The surface covered by this antibody Fv lay on a YueH-like family protein from Staphylococcus. It was a largely helical patch, with exposed hydrophobic side chains flanked by acidic ones.

Target sequence: MQIRHLPDDTRVYLHKDDQIHHYFVGIPDYNWSLELTTHVDTCEMKEEIIMHLFTIFDEQKCTQIATRVIEWIDEY

Starting binder: VH: QITLKESGPTLVKPTQTLTLTCTFSGFDSSGEVWILSWIRQPPGKALEWLASIFWYNGKIYNPSLKSRLTVTKDTSKNQVVLTMTNMDPVDTATYYCARWYNLAFRYWGQGTLVTVSS VL: DIQMTQSPSSLSTSVGDRVTITCRASQDIDDRLAWYQQKPGKAPKLLIYDATTLQSGVASRFSGSGSGTDFTFTISSLQPEDVATYFCQQREGLPLTFGQGTKLEIK

Predicted complex (target, then binder):
Amino acid sequence: MQIRHLPDDTRVYLHKDDQIHHYFVGIPDYNWSLELTTHVDTCEMKEEIIMHLFTIFDEQKCTQIATRVIEWIDEY
Amino acid sequence: QITLKESGPTLVKPTQTLTLTCTFSGFDSSGEVWILSWIRQPPGKALEWLASIFWYNGKIYNPSLKSRLTVTKDTSKNQVVLTMTNMDPVDTATYYCARWYNLAFRYWGQGTLVTVSS
Amino acid sequence: DIQMTQSPSSLSTSVGDRVTITCRASQDIDDRLAWYQQKPGKAPKLLIYDATTLQSGVASRFSGSGSGTDFTFTISSLQPEDVATYFCQQREGLPLTFGQGTKLEIK
């Protein structure tokens, strides 16, 4: 389990579960979480993140969050 | 400024495939972030969200209808296309193209009534 | 799926009256609710978003309140041009869902 921070200091929890082949992404301040299969590339993961954020944040914020999470996944 | 217009057949027979086109203008489809959606309204009933397509070609579908729906885009023509297979009389509705922007459906086409009848 | 239930289904009242319409969500949706007006034969028009925020260019007689599961839409003084169907829409989860609508008429 990793704790990362968005530019506004919002905490993001990131976990790779190798047994079920998922990343878990959680943002408690937004009451939001998403499980991402590791069987797709990071471009598809980014798209999946945005598709689950667009009802919560405007388009610029969705893209910002998704880009950060993918950067963190690439660093994992 | 931003406009959306639905086009396609107004009468479809049961089991046929419906194809609707949304032609849009007033935003740069190559340089702007956009989310376009298809929403239908049966006569006298609630609106039902069908699908959305994202500027990066991501697509989401209403799970209850996912097996029947396909959305595609042609940015060179400023068009988004909905395909819905195996039409039934219960699918009779006004079909809208709408733009999701800043957490709401802020821009709507005028809608097109599609009647499914023998 | 999150179900949105509106009350009443129809309402007939006089010009100048206060109108109140309610929307109930099947689960907590925080403030993630919008209200739309749809006049006969026309596309919906956004009036209120985030439960209480009036959309730019919308008359101040329209207002919204509530959070969680219970939401209220109010017209402080009904005008003739307000004859329409009004409905709520939640953005808490997918599929995006709408209330069945409240048809508003003038006596």
């Amino acid at each position: 389990m990793q704790i990362r921070h968005l530019p506004d200091d919002t905490r993001v929890y990131l976990h790779k579960d190798d047994q079920i082949h998922h990343y878990f992404v959680g943002i408690p301040d937004y009451n939001w979480s998403l499980e991402l299969t590791t069987h797709v590339d990071t471009c598809e993961m980014k798209e999946e993140i945005i598709m689950h954020l667009f009802t919560i944040f405007d388009e610029q914020k969705c893209t910002q969050i998704a880009t950060r999470v993918i950067e963190w996944i690439d660093e994992y | 400024q931003i406009t959306l217009k639905e086009s396609g057949p107004t009468l479809v027979k049961p089991t046929q495939t419906l194809t609707l086109t949304c032609t849009f203008s007033g935003f740069d489809s190559s340089g702007e972030v956009w989310i376009l959606s298809w929403i239908r309204q049966p006569p006298g009933k609630a609106l039902e969200w069908l699908a959305s397509i994202f500027w990066y070609n991501g697509k989401i579908y209403n799970p209850s209808l996912k097996s029947r729906l396909t959305v595609t885009k042609d940015t060179s023509k400023n068009q988004v296309v909905l395909t819905m297979t195996n039409m039934d009389p219960v699918d009779t509705a006004t079909y809208y193209c709408a733009r999701w922007y800043n957490l709401a459906f802020r821009y709507w086409g005028q809608g097109t009534l599609v009647t499914v009848s023998s | 799926d999150i179900q949105m239930t509106q009350s009443p289904s129809s309402l007939s009242t006089s010009v100048g009256d206060r109108v109140t319409i309610t929307c109930r969500a099947s689960q907590d949706i925080d403030d993630r609710l919008a209200w739309y007006q749809q006049k006969p034969g026309k596309a919906p028009k956004l009036l209120i978003y985030d439960a209480t925020t009036l959309q730019s260019g919308v008359a101040s007689r329209f207002s919204g309140s509530g959070s969680g599961t219970d939401f209220t839409f109010t017209i402080s003084s009904l005008q003739p041009e307000d004859v329409a169907t009004y409905f709520c829409q939640q953005r808490e989860g997918l599929p995006l869902t709408f209330g069945q609508g409240t048809k508003l008429e003038i006596k």

Binder residues carry the prefix H: or L: for the heavy or light chain, numbered sequentially along each; unprefixed residues belong to the target. All structures and binding outcomes here were predicted by a model, and none was measured. Each candidate was built on the incumbent, the best design so far.

The first candidate, H:valine 33 to phenylalanine, was predicted to engage the target about as strongly as the starting design. In CDR-H1, valine lay against Glu59; the larger ring also reached Gln60, and H:Trp55 picked up Glu59. The extra contact brought no evident benefit, so valine stayed.

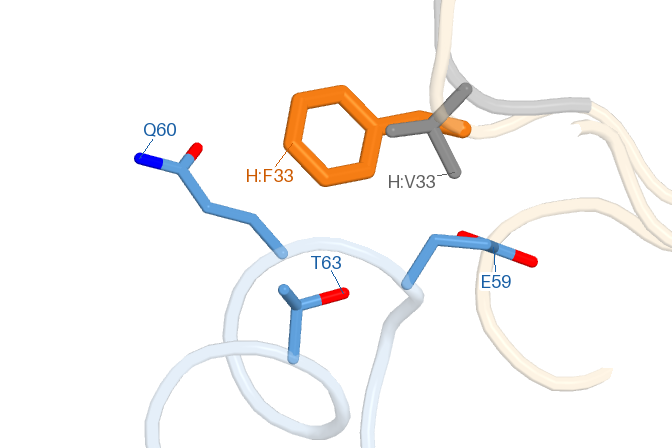
H:valine 33 to phenylalanine near Glu59, Gln60 and Thr63, with the old side chain gray, the new one orange and target residues blue. Only one of the repeated predictions is pictured each time, with dashes for its possible hydrogen bonds; a bond that most other predictions lack is treated as absent in the text.

Between the incumbent and a candidate combining H:isoleucine 35 to valine with H:glycine 58 to isoleucine, the better predicted binder was the incumbent. The shorter H:Val35 in CDR-H1 no longer reached Phe54. In CDR-H2, glycine had only grazed Met51, whereas isoleucine pressed on Glu47, and H:Tyr56 lost its hydrogen bond to the Glu47 backbone. Either mutation could have been responsible.

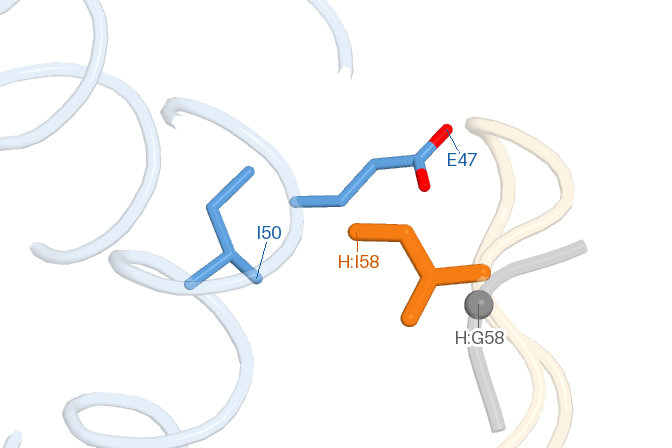
H:glycine 58 to isoleucine, beside Glu47 and Ile50.

When L:leucine 94 to tyrosine was applied, modelled binding went down. This CDR-L3 leucine had rested on Phe54, but tyrosine found no steady partner, perhaps because its rigid ring fitted the space poorly. A new contact between L:Leu96 and Thr55 did not compensate.

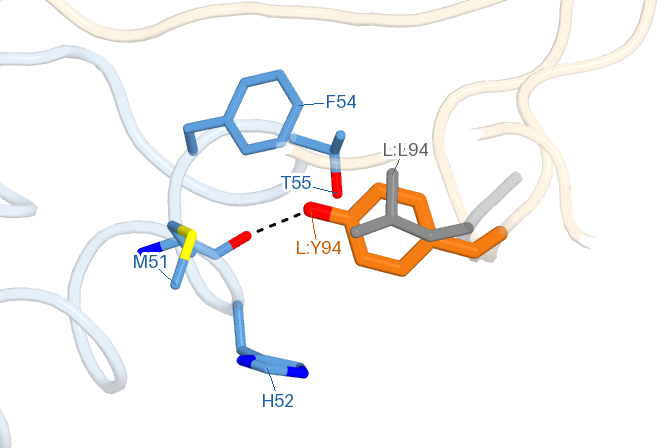
L:leucine 94 to tyrosine, with Met51, His52, Phe54 and Thr55.

For H:leucine 103 to isoleucine, the computed effect was negligible. Leucine in CDR-H3 covered Thr55, Ile56 and Phe57, while its isomer kept only Phe57. New contacts may have offset the loss: H:Asn102 met Asp58, and L:Arg32 hydrogen-bonded to the Tyr30 backbone. Leucine was retained.

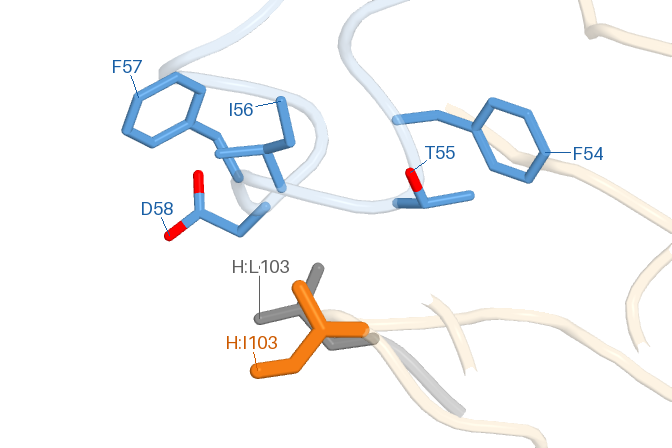
H:leucine 103 to isoleucine, along the stretch from Phe54 to Asp58.

With H:tyrosine 56 to serine and H:tryptophan 100 to leucine in place, predicted binding fell steeply. The CDR-H2 tyrosine had lain against Glu47 and Ile50, and the CDR-H3 tryptophan against Phe54 and Thr55, each also hydrogen-bonding to target backbone. Without these rings the binder could not be placed reliably, and the pair left their separate costs unresolved.

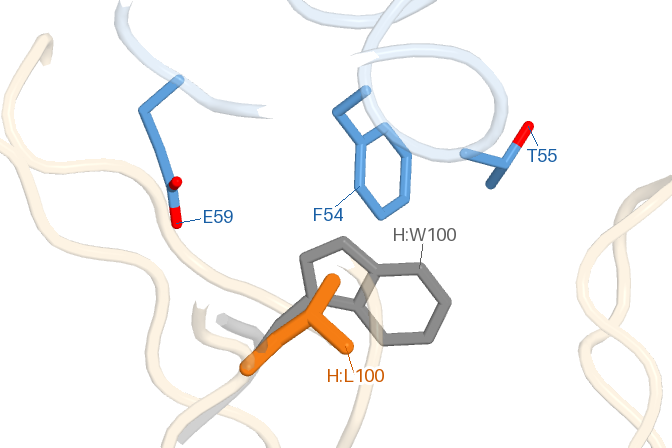
H:tryptophan 100 to leucine, with Phe54, Thr55 and Glu59.

After H:phenylalanine 54 to methionine and L:arginine 91 to lysine, expected binding was worse than the incumbent's. Methionine in CDR-H2 kept the ring's contacts with Met51 and the target's Phe54 but lost Ile50. Lysine in CDR-L3 still touched Thr55 and bonded to it through its own backbone, yet lacked arginine's hydrogen bond to the Thr55 backbone. Either loss may have mattered.

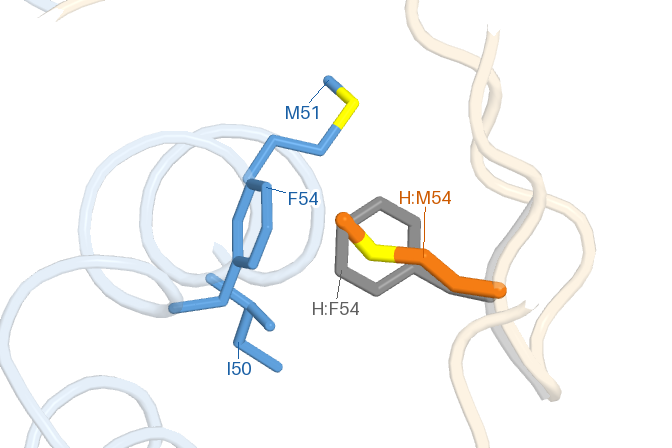
H:phenylalanine 54 to methionine, facing the target's Ile50, Met51 and Phe54.

The H:tryptophan 100 to methionine candidate was predicted to engage the target far less strongly than the incumbent. No trustworthy pose emerged, this time from a single mutation. Methionine is hydrophobic but has neither a broad ring nor an NH donor, suggesting that the packing on Phe54 and Thr55, the bond to the Phe54 backbone, or both, anchored the complex.

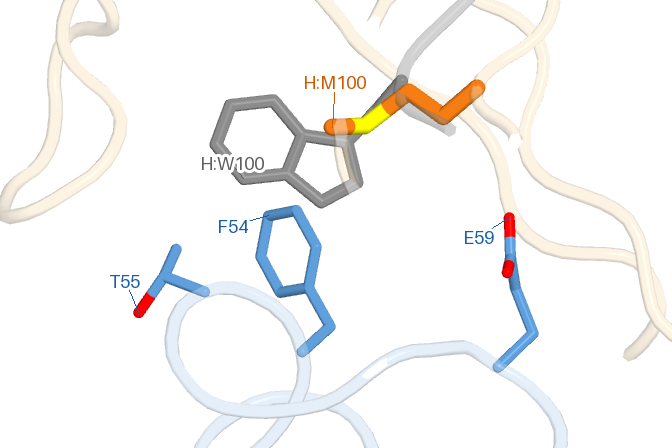
H:tryptophan 100 to methionine, with Phe54, Thr55 and Glu59.

Neither the incumbent nor the L:arginine 91 to histidine candidate was clearly the better predicted binder. Histidine kept the hydrogen bond to the Thr55 backbone but gave up arginine's other contacts with that residue. H:Trp100 also lost touch with Thr55, while L:Leu94 gained it. The surviving bond may have been the useful one, and arginine stayed.

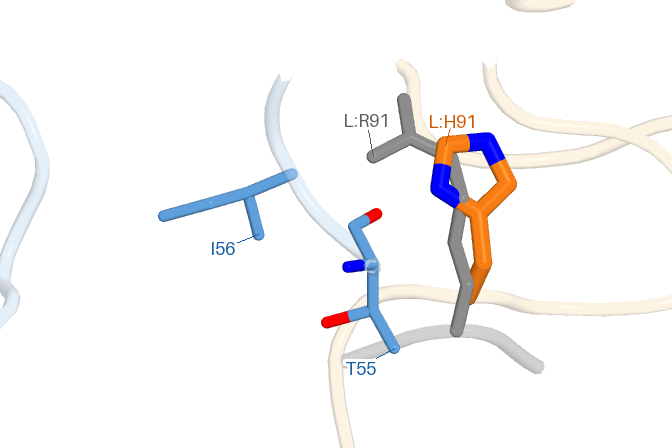
L:arginine 91 to histidine, beside Thr55 and Ile56.

When H:valine 33 to isoleucine and H:tryptophan 100 to arginine were applied together, computed binding dropped sharply. The pose was too uncertain to show what replaced valine's contact with Glu59 or tryptophan's with Phe54 and Thr55. Arginine can donate hydrogen bonds, but its flexible, charged chain was probably a poor substitute for indole, although isoleucine's share was not isolated.

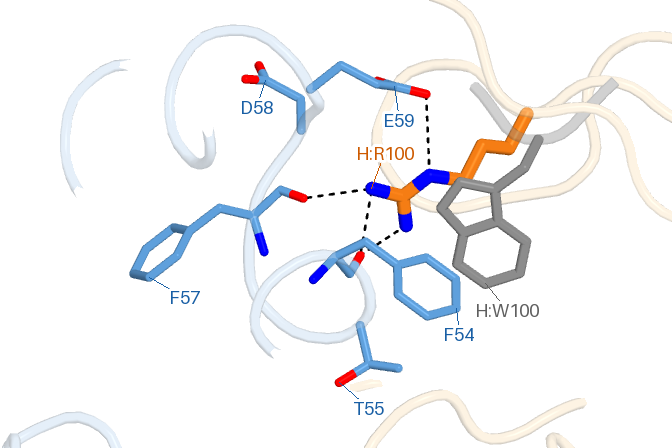
H:tryptophan 100 to arginine, with Phe54, Thr55, Phe57, Asp58 and Glu59.

The model judged H:asparagine 102 to tyrosine inconsequential. This CDR-H3 position bonded to Glu59 through its backbone, which tyrosine did too. The ring added contact with Asp58 to no apparent advantage, and the starting design remained the incumbent.

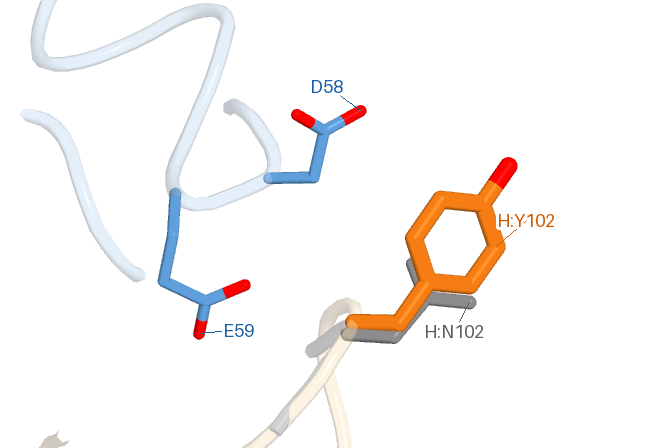
H:asparagine 102 to tyrosine, next to Asp58 and Glu59.

With H:tryptophan 55 to tyrosine and H:tyrosine 56 to tryptophan in place, predicted binding rose, making this candidate the incumbent. In CDR-H2, H:Tyr55 gave up Ile50 and merely brushed Glu59. H:Trp56 lost tyrosine's bond to the Glu47 backbone but covered Met51 as well as Glu47 and Ile50.

Elsewhere, H:Ile60 moved from Phe54 to His52, L:Arg91 bonded to the Ile56 backbone and L:Leu96 met Thr55, while H:Phe54 left Ile50 and H:Asn102 lost its bond to Glu59. Broader coverage of the helix may have helped, but neither mutation could be credited alone.

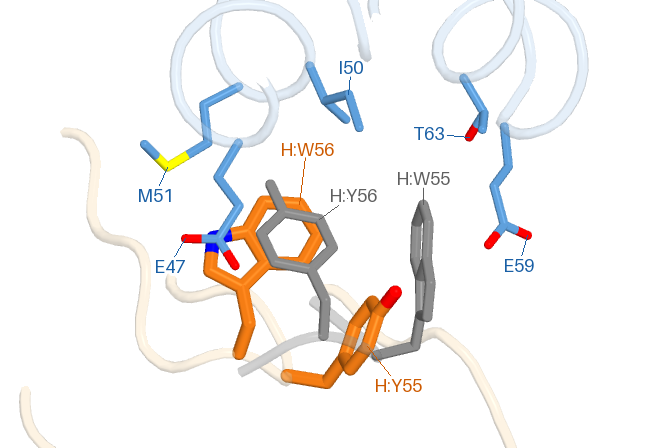
H:tryptophan 55 to tyrosine and H:tyrosine 56 to tryptophan, with Glu47, Ile50, Met51, Glu59 and Thr63.

After H:asparagine 57 to lysine, modelled binding was better than that of the new incumbent, and the mutation was kept. Asparagine had no stable target contact, whereas lysine formed a salt bridge with Glu44 and bonded through its backbone to Glu47. The pose shifted: H:Val33 met Ile50, H:Phe54 met Glu47, and the H:Tyr55 backbone bonded to Glu47, while H:Trp56 left Ile50 and Met51 and H:Ile60 left His52. The positive charge plausibly drew CDR-H2 toward the acidic end of the helix.

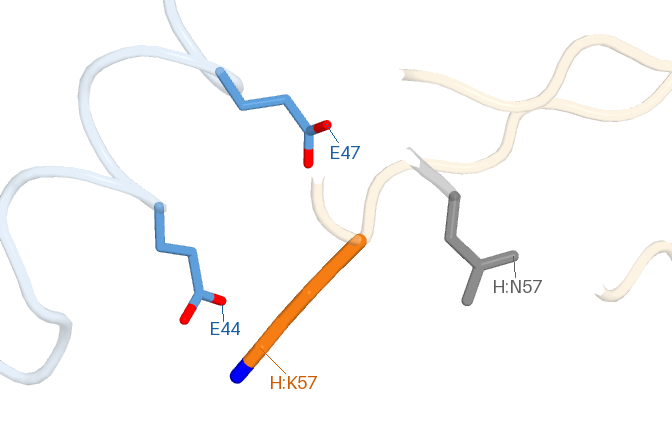
H:asparagine 57 to lysine, with Glu44 and Glu47.

The H:tryptophan 56 to tyrosine candidate was predicted to engage the target more strongly than the incumbent, and replaced it. Tyrosine, the starting residue here, preserved tryptophan's contacts with Cys43, Glu44 and Glu47, including the bond from its backbone to Glu47. It also touched and hydrogen-bonded to Asp41. The gain need not have come from that bond, since a smaller side chain may simply have suited the shifted pose.

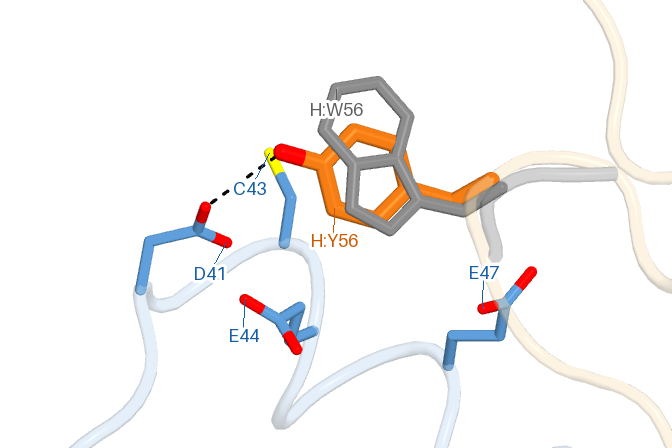
H:tryptophan 56 to tyrosine, among Asp41, Cys43, Glu44 and Glu47.

Set against a candidate carrying H:phenylalanine 54 to tyrosine and H:tyrosine 101 to arginine, the incumbent was the better predicted binder. H:Tyr54 kept Glu47 and Met51 but traded the target's Phe54 for Ile50. In CDR-H3, arginine replaced packing against Glu59 with a salt bridge. H:Trp34 gained Ile50, Glu59 and Cys62, but H:Val33 lost Ile50 and H:Tyr55 lost its hold on Glu47. The losses apparently outweighed the gains, whichever mutation caused them.

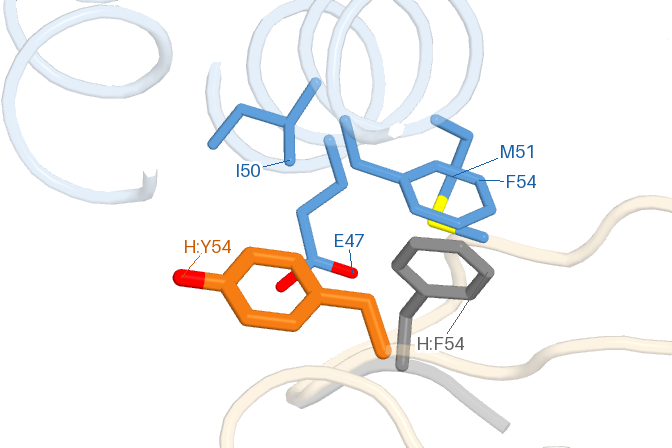
H:phenylalanine 54 to tyrosine, facing the target's Glu47, Ile50, Met51 and Phe54.

Applying H:tryptophan 100 to valine sent predicted binding far down. Valine made no lasting target contact, forfeiting the packing on Phe54 and Thr55 and the bond to the Phe54 backbone. H:Tyr101 also lost Glu59, and H:Asn102 lost Asp58 and its bond to the Glu59 backbone, suggesting that tryptophan had held the neighbouring loop residues against the target.

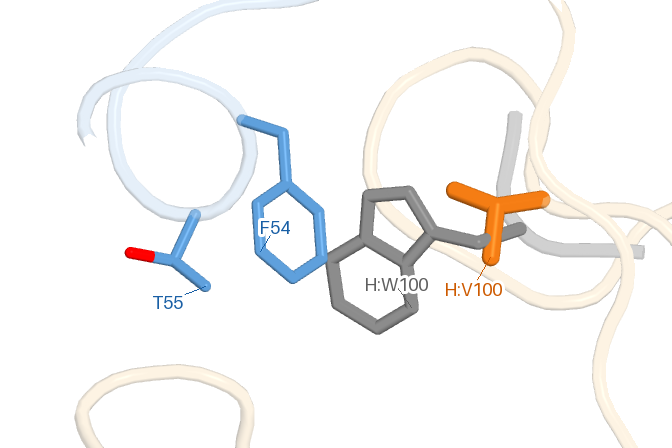
H:tryptophan 100 to valine, with Phe54 and Thr55.

For H:tyrosine 56 to leucine, the computed verdict was little change, and the incumbent stood. Leucine lost Asp41 but kept Cys43, Glu44, Glu47 and the bond from its own backbone, while L:Arg91 gained packing on Thr55. In this pose, neither an aromatic ring nor the Asp41 hydrogen bond appeared necessary.

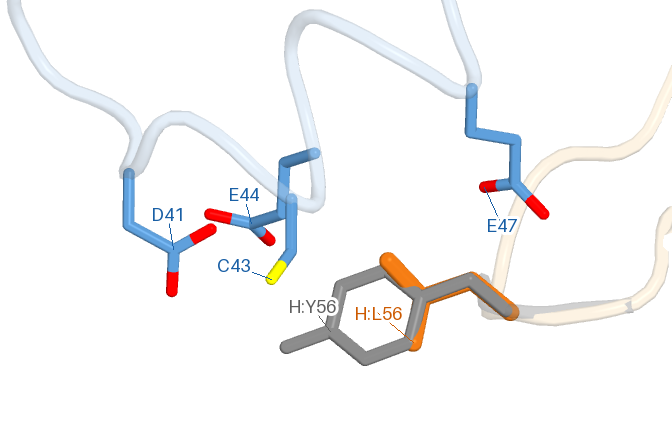
H:tyrosine 56 to leucine, among Asp41, Cys43, Glu44 and Glu47.

The best design overall differed from the start by H:tryptophan 55 to tyrosine and H:asparagine 57 to lysine. It was predicted to bind far better, with a confidently modelled interface.

Final binder: VH: QITLKESGPTLVKPTQTLTLTCTFSGFDSSGEVWILSWIRQPPGKALEWLASIFYYKGKIYNPSLKSRLTVTKDTSKNQVVLTMTNMDPVDTATYYCARWYNLAFRYWGQGTLVTVSS VL: DIQMTQSPSSLSTSVGDRVTITCRASQDIDDRLAWYQQKPGKAPKLLIYDATTLQSGVASRFSGSGSGTDFTFTISSLQPEDVATYFCQQREGLPLTFGQGTKLEIK

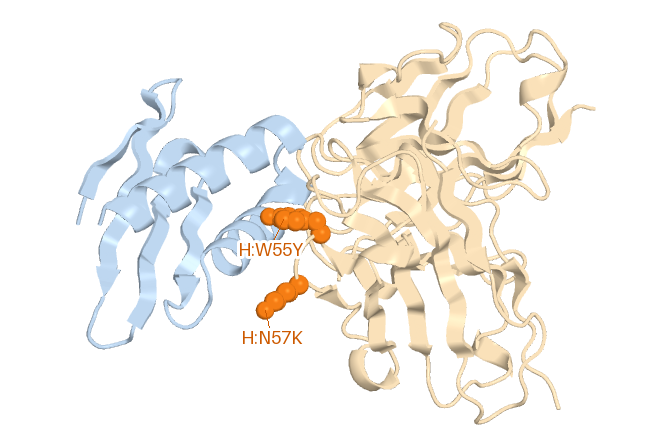
The final complex, with the target pale blue, the binder pale orange and side chains that differ from the start as orange spheres.

Above all, the predictions favored keeping H:Trp100 against Phe54 and Thr55, since every candidate that replaced it fared far worse. Around it they favored hydrophobic side chains: L:Leu94 over tyrosine and, on the weaker evidence of paired mutations, H:Ile35 and H:Phe54. At the acidic end of the helix, they favored a positive H:Lys57 facing Glu44, H:Tyr55 against Glu47 and Ile50, and tyrosine or leucine at H:56, with the backbone from H:Tyr55 to H:Gly58 bonding to Glu47.

The single substitutions at H:33, H:102, H:103 and L:91 made little predicted difference. The changes to avoid were replacing H:Trp100, placing tryptophan at H:56 alongside H:Lys57, and introducing side chains that themselves lost contact with the target's Phe54.